Interviewer: A tyrosine sits on a helix at this site, with a lysine one turn away and hydrophobic side chains nearby. It belongs to our target, a VapC family toxin from a Treponema type II toxin-antitoxin system.

The target sequence is: MNIVLDASAAIEMALNMKHASLFKEICANADCIFAPDIYPSEITNVFWKYRNFSSLDTTICEKGIEYCIELIDDFIHTKLLCNKAYKESIKYRHPVYDMFYLIVAQKYNAKLLTRDKKLAKISAEMNIEVISY

The starting nanobody is: QVQLQESGGGLVQAGGSLRLSCTASGRLRGIWAFGWFRQAPGKEREFVATVDWSDGTTDYADSVKGRFTISRDNAKNTVYLQMNSLKPEDTAVYYCAAPLFTFGLRMEYFDYWGQGTQVTVSS

Co-folded model of the target and the binder:
């Protein structure tokens, strides 16, 4: 089974948050974990926020960034997906950044792992299997 | 998924040395550290040492600092615990453990555990 991992689900596991066990089980059994190439930037920004707004130690943040990026087996170039992402974002009235995750999920016949309830709803409307809580 | 197998336990006299090994098999995706824990009879399991799998950074319980050394061999998927200057209070079952997809080294974050190996230190 292939999966697409978004930043929210990766952070849930990395910080052992309330629902980490669900995502851990699925990721442990995945054949391949994909993400669009914007994922490293999103992960980095999340840890920047933890350091600046939650006083998380900078060394812990640096390790967290490295580990969350290493979870992904294959990053998909968004440069080649922009036209489709734009069209889908208009159709579903949802920001372009999130559409890259859904387009990658369609392309690789993958299940989406996310904490984002809006993204999960759109995923279902697009007939992409979603794993969320 | 991941299976951990310890070896190297045994009986040794106080002041002696032992080297424990823990070999990991299976898919190691998301395993960023390995640790050693121990449980003496009638006591709760306690932290002994950890090693970061990527950069080799180590951490030790105060009771074993200077006497125990944790190390790794990434090519063999093996972590070691060199125990020197052993004391009777080091007598315990020693467990190898690893967290899954979580960084942070509290005991409750460790998802995979070996079966344990007995270390007995006689006076």
């Amino acid at each position: 089974m292939n999966i697409v991992l978004d930043a929210s689900a990766a952070i849930e596991m990395a910080l052992n948050m309330k629902h980490a066990s669900l995502f851990k089980e699925i990721c442990a059994n995945a054949d391949c974990i994909f993400a669009p190439d914007i994922y490293p930037s999103e992960i980095t920004n999340v840890f920047w926020k933890y350091r600046n707004f939650s006083s998380l130690d900078t060394t812990i943040c640096e390790k967290g960034i490295e580990y969350c990026i290493e979870l992904i087996d294959d990053f998909i170039h968004t440069k080649l997906l922009c036209n489709k992402a734009y069209k889908e974002s208009i159709k579903y009235r949802h920001p372009v950044y999130d559409m890259f995750y859904l387009i990658v999920a369609q392309k690789y016949n993958a299940k989406l792992l996310t904490r984002d309830k809006k993204l999960a709803k759109i995923s279902a409307e697009m007939n992409i299997e979603v794993i969320s809580y | 998924q991941v299976q951990l197998q310890e070896s190297g336990g045994g009986l040794v006299q106080a002041g002696g040395s032992l080297r424990l090994s823990c070999t990991a098999s299976g898919r190691l995706r998301g395993i960023w550290a390995f640790g050693w824990f121990r449980q003496a009879p009638g006591k709760e399991r306690e932290f002994v040492a950890t090693v970061d799998w990527s950069d080799g950074t180590t951490d030790y319980a105060d009771s074993v600092k200077g006497r125990f050394t944790i190390s790794r061999d990434n090519a063999k998927n093996t972590v070691y615990l060199q125990m020197n200057s052993l004391k009777p209070e080091d007598t315990a079952v020693y467990y190898c453990a690893a967290p899954l997809f979580t960084f942070g080294l509290r005991m409750e974050y460790f998802d995979y555990w070996g079966q344990g190996t007995q270390v007995t230190v006689s006076s």

How does the binder meet that tyrosine?

Designer: Numbering runs sequentially along each chain, not by an antibody scheme, making it target Y67. Binder W32 and F103 rest against it, and binder D52 hydrogen-bonds to it. Every structure and every shift in binding here is a prediction, not a measurement.

Interviewer: We'll call the best design so far the template. What does W32N do in the binder's CDR1?

Designer: The modelled interaction gets weaker. Tryptophan lies against target Y67, and with asparagine the binder has no reliable placement. A small polar side chain probably cannot replace that broad ring.

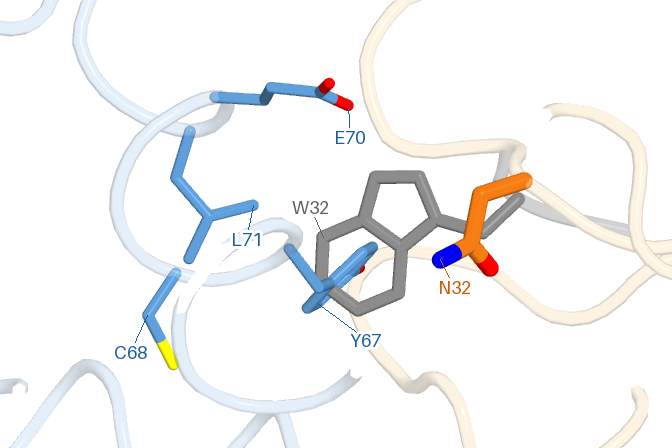
W32N beside target Y67 and L71, with the old side chain gray, the new one orange and target residues blue. Only one of the repeated predictions is pictured each time, with dashes for its possible hydrogen bonds; the text counts only contacts that most of the models share.

Interviewer: And Y109Q, in CDR3?

Designer: It is predicted to be harmless, with no clear gain, so the template stays. Glutamine keeps the tyrosine's contact with target N16 and adds a hydrogen bond, while binder S54 gains contact with target Y67. The ring seems dispensable.

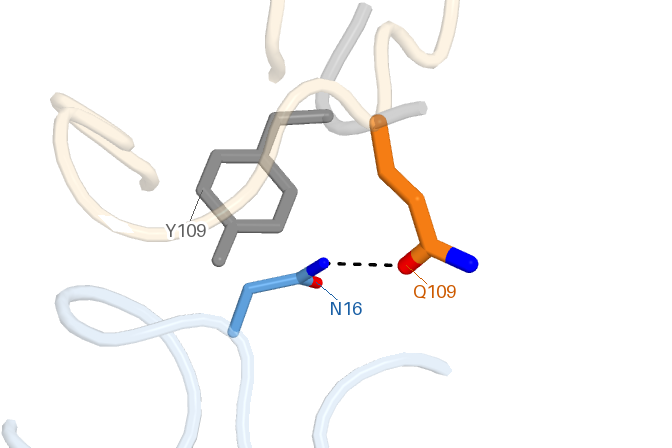
Y109Q beside target N16.

Interviewer: What about R27Y, in CDR1?

Designer: This mutant underperforms in silico. Arginine hydrogen-bonds to the backbone of target A30. Tyrosine may be unable to reproduce that bond, but the mutant's pose is too uncertain to tell.

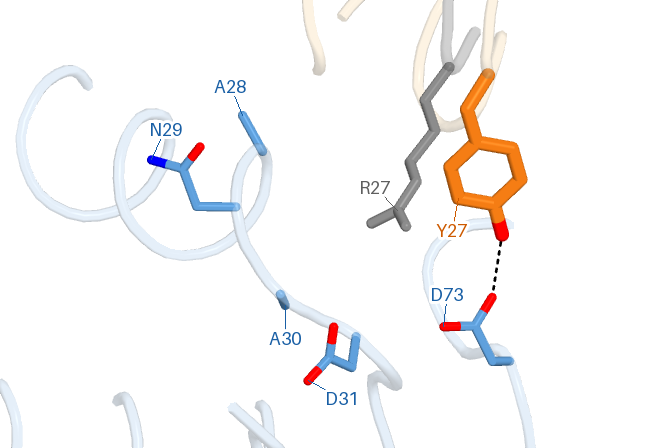
R27Y near target N29, A30 and D31.

Interviewer: How does W32F+D52R fare, across CDR1 and CDR2?

Designer: It is less likely to bind, by the model, and no dependable complex emerges. In the template, both positions contact target Y67, and binder D52 forms a salt bridge with target K63. Arginine could repel that lysine, though the smaller ring at 32 may also matter.

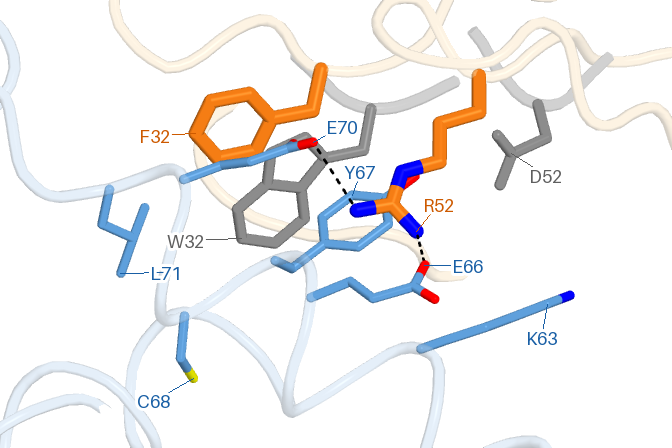
W32F+D52R around target K63 and Y67.

Interviewer: And F103L+Y109N, both in CDR3?

Designer: The pair outperforms in silico and becomes the template. Leucine keeps the backbone hydrogen bond to target A14 and stays against target F47, G64 and Y67, trading target L15 and I60 for K63. Asparagine swaps packing against target N16 for a hydrogen bond, which suits two amides. Neither substitution can be credited alone.

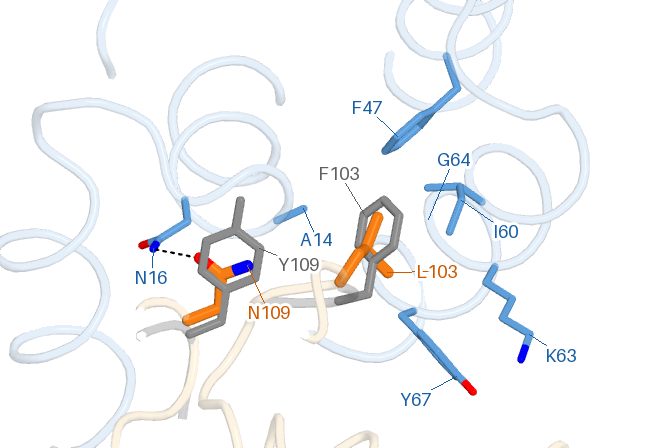
F103L+Y109N with target A14, N16, F47 and Y67.

Interviewer: What happens with D55E+N109L, in CDR2 and CDR3?

Designer: The modelled interaction gets much weaker, leaving no trustworthy pose. Binder D55 pairs with target K63, and glutamate keeps the charge but lengthens the reach. Leucine's side chain cannot make asparagine's hydrogen bond to target N16. Either could be responsible.

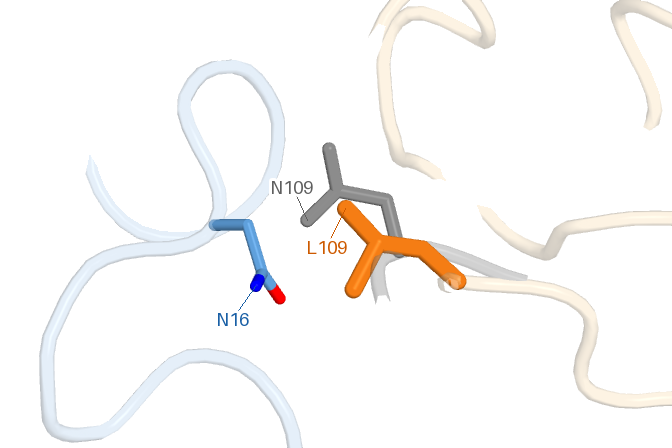
N109L beside target N16.

Interviewer: What about D52W?

Designer: It is predicted to be helpful and is carried forward. Aspartate's salt bridge to target K63 and hydrogen bond to target Y67 give way to packing against both. The broad indole plausibly suits the lysine's hydrocarbon stem and the tyrosine ring. Binder L103 loses touch with that tyrosine, but binder S54 gains a backbone hydrogen bond to it, and binder W32 reaches target A14.

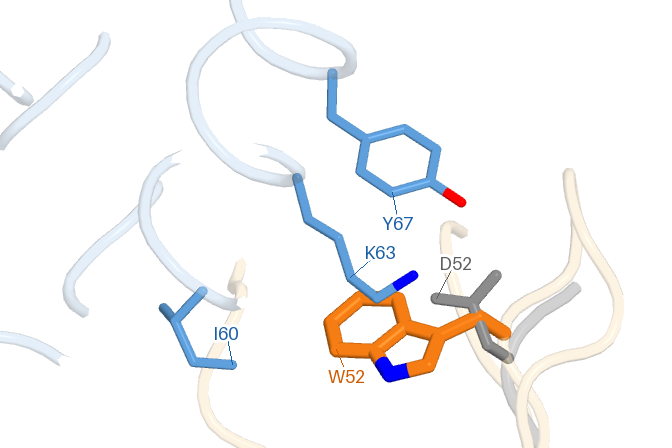
D52W with target I60, K63 and Y67.

Interviewer: And R29T+G104E, in CDR1 and CDR3?

Designer: By the model, this mutant is far less likely to bind, and its placement is unresolved. Binder R29 hydrogen-bonds to the backbones of target C27, A30 and D31, leans on target I33 and forms a salt bridge with target D73. Threonine lacks that reach and charge. Glutamate also adds bulk and charge where glycine only grazes target A14, so the cause is ambiguous.

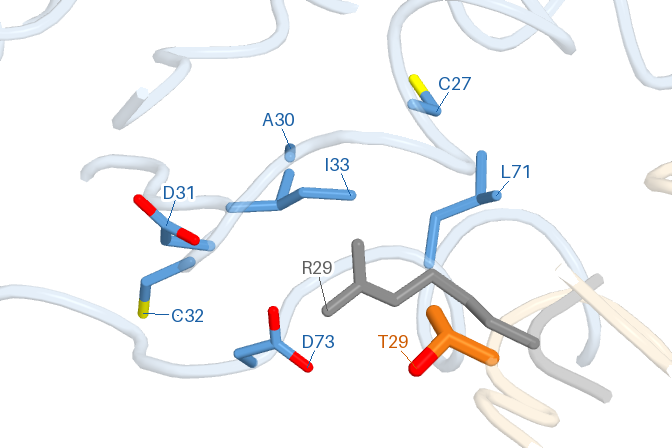
R29T near target C27, A30, D31 and D73.

Interviewer: What does T57D+G104V do, in CDR2 and CDR3?

Designer: The modelled interaction gets stronger, and both join the template. The old residues hardly reach the target. Now aspartate forms a salt bridge with target K63, and valine nestles against target L15 and N16. Binder W32 adds a backbone hydrogen bond to target Y67, while binder T102 exchanges its contacts for a hydrogen bond to target A14. Either substitution may supply the gain.

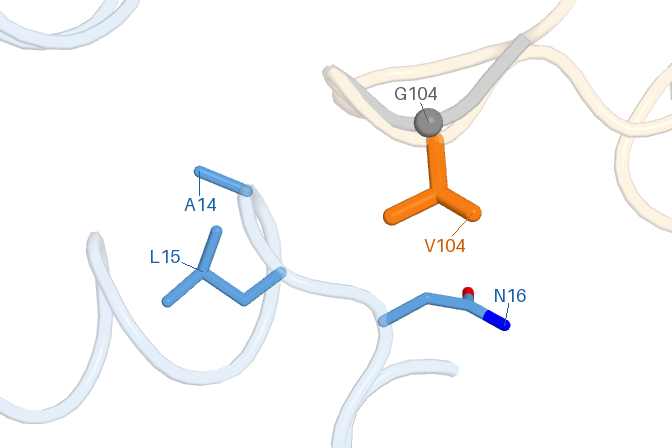
G104V beside target A14, L15 and N16.

Interviewer: And W52R?

Designer: That is predicted to be very harmful. Arginine still touches target K63 but brings a positive charge close to it, and the packing against target Y67 disappears. Binder S54 also loses its hydrogen bond to target E66. Repulsion and lost ring contact are the likely causes.

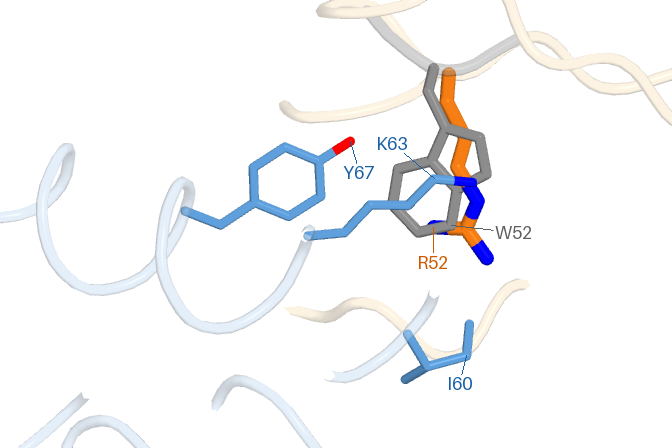
W52R with target I60, K63 and Y67.

Interviewer: How about L103Y?

Designer: It underperforms badly in silico. Tyrosine gains target L15 and Y67 and a hydrogen bond to the backbone of target I60, but loses target F47. Binder W32 and S54 both lose their backbone hydrogen bonds to target Y67. The larger, more polar side chain may unsettle its neighbours, outweighing its new contacts.

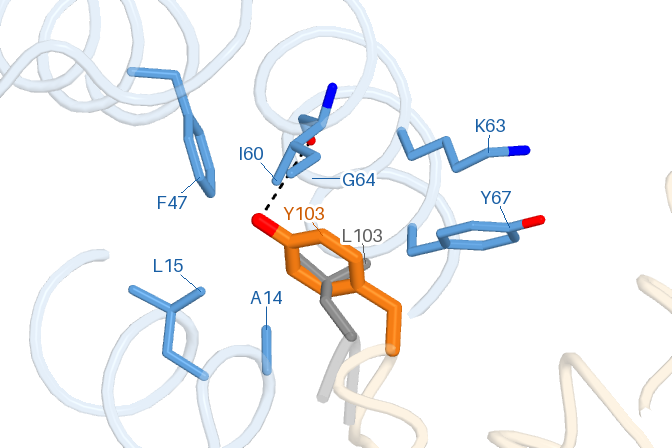
L103Y among target L15, F47, I60 and Y67.

Interviewer: What comes of L100F+V104P, in CDR3?

Designer: The modelled interaction weakens. Phenylalanine keeps the backbone hydrogen bond to target K24 and adds packing against it and target A28. Proline, however, makes no lasting contact where valine meets target L15 and N16. That loss may dominate, though the two substitutions are not separated.

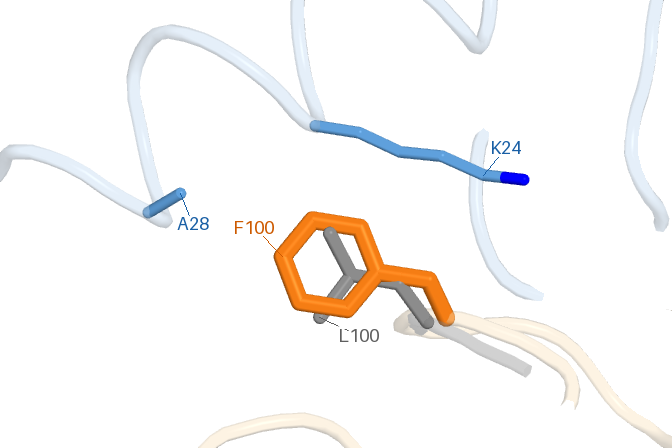
L100F beside target K24 and A28.

Interviewer: And R29S+T102Y, in CDR1 and CDR3?

Designer: Binding becomes much less likely, by the model, with no credible arrangement of the complex. Serine is probably too short for arginine's network around target D73, and tyrosine may crowd the spot where threonine bonds to the backbone of target A14. Both mutants replacing binder R29 fare poorly, but each carries another substitution.

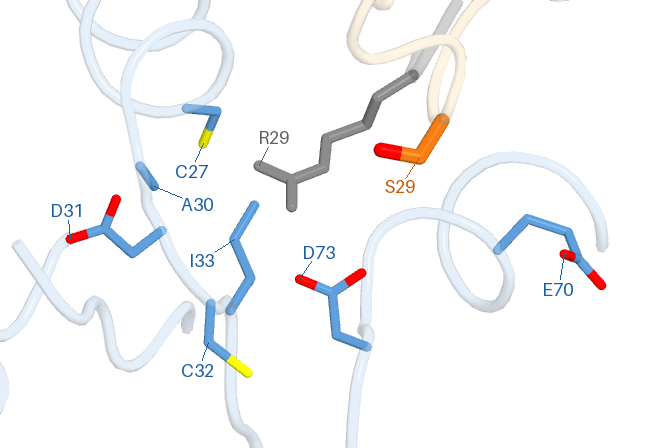
R29S near target C27, D31, I33 and D73.

Interviewer: What about F101T+V104L, in CDR3?

Designer: The pair is predicted to be strongly harmful. Binder F101 lies against target M13, K24, C27, A28 and L71, with a backbone hydrogen bond to target A14. Threonine merely brushes the surface, and leucine at 104 keeps target N16 but loses target L15. Reduced hydrophobic contact at either position could explain it.

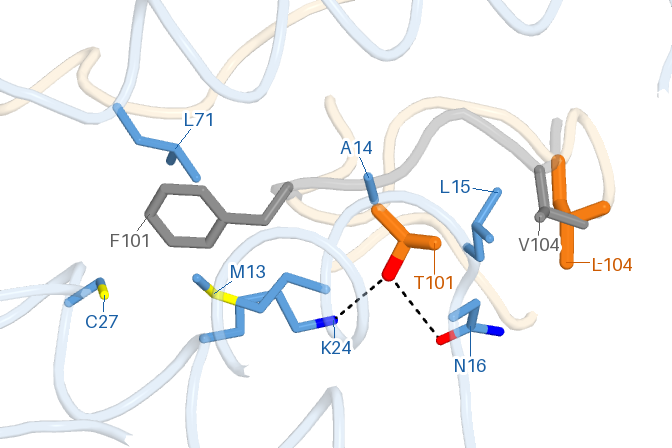
F101T+V104L with target M13, L15, K24 and L71.

Interviewer: And F101I?

Designer: This mutant outperforms the template in silico and replaces it. Isoleucine keeps target M13, K24 and L71, gives up target C27 and A28, and moves its backbone hydrogen bond from target A14 to K24. Binder L100 also settles against that lysine. A compact hydrophobic side chain may fit better, though the contacts alone do not explain the gain.

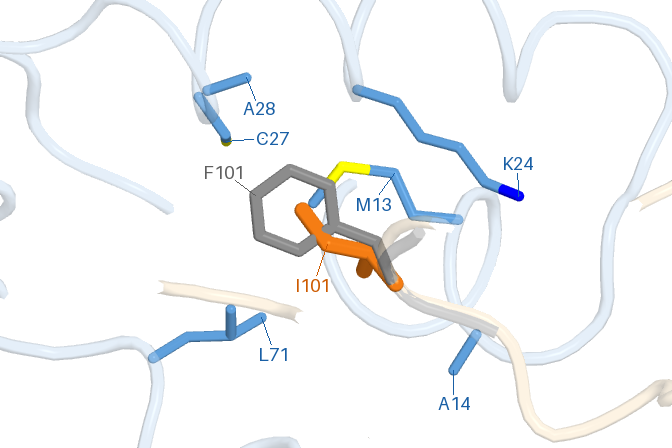
F101I among target M13, K24, C27 and L71.

Interviewer: Which design is best overall?

Designer: The one carrying D52W+T57D+F101I+F103L+G104V+Y109N. It far outperforms the starting nanobody in silico, and its interface is confidently predicted.

Its sequence is: QVQLQESGGGLVQAGGSLRLSCTASGRLRGIWAFGWFRQAPGKEREFVATVWWSDGDTDYADSVKGRFTISRDNAKNTVYLQMNSLKPEDTAVYYCAAPLITLVLRMENFDYWGQGTQVTVSS

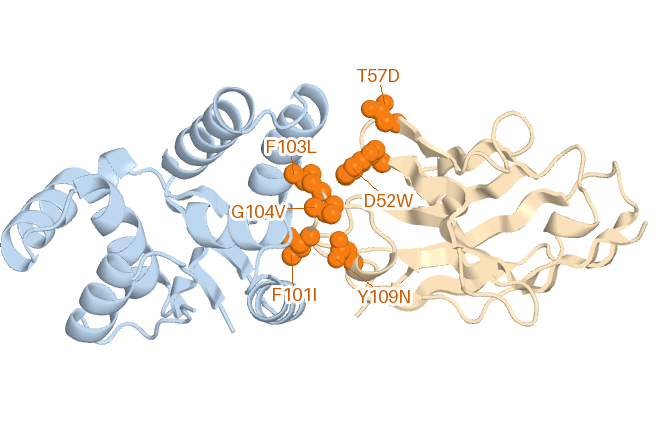
The whole final complex, with the target pale blue, the binder pale orange and side chains that differ from the start as orange spheres.

Interviewer: So what does this target want from a binder?

Designer: Around target Y67 and K63, the predictions favor tryptophans at binder positions 32 and 52, with aspartates at 55 and 57 to meet the lysine's charge. In CDR1, they favor keeping arginines at 27 and 29, which bond to the target's backbone, the latter also pairing with target D73.

In CDR3, they favor moderately sized aliphatic side chains: isoleucine at 101 against target M13 and L71, leucine at 103 against target F47, and valine at 104 against target L15. An amide at 109 suits target N16. Support for the choices at 29, 55, 57 and 104 is less direct, because those positions change only in pairs.

The predictions argue against positive charge at binder position 52, tyrosine at 27 or 103, and a small polar residue at 32 or, less certainly, 101.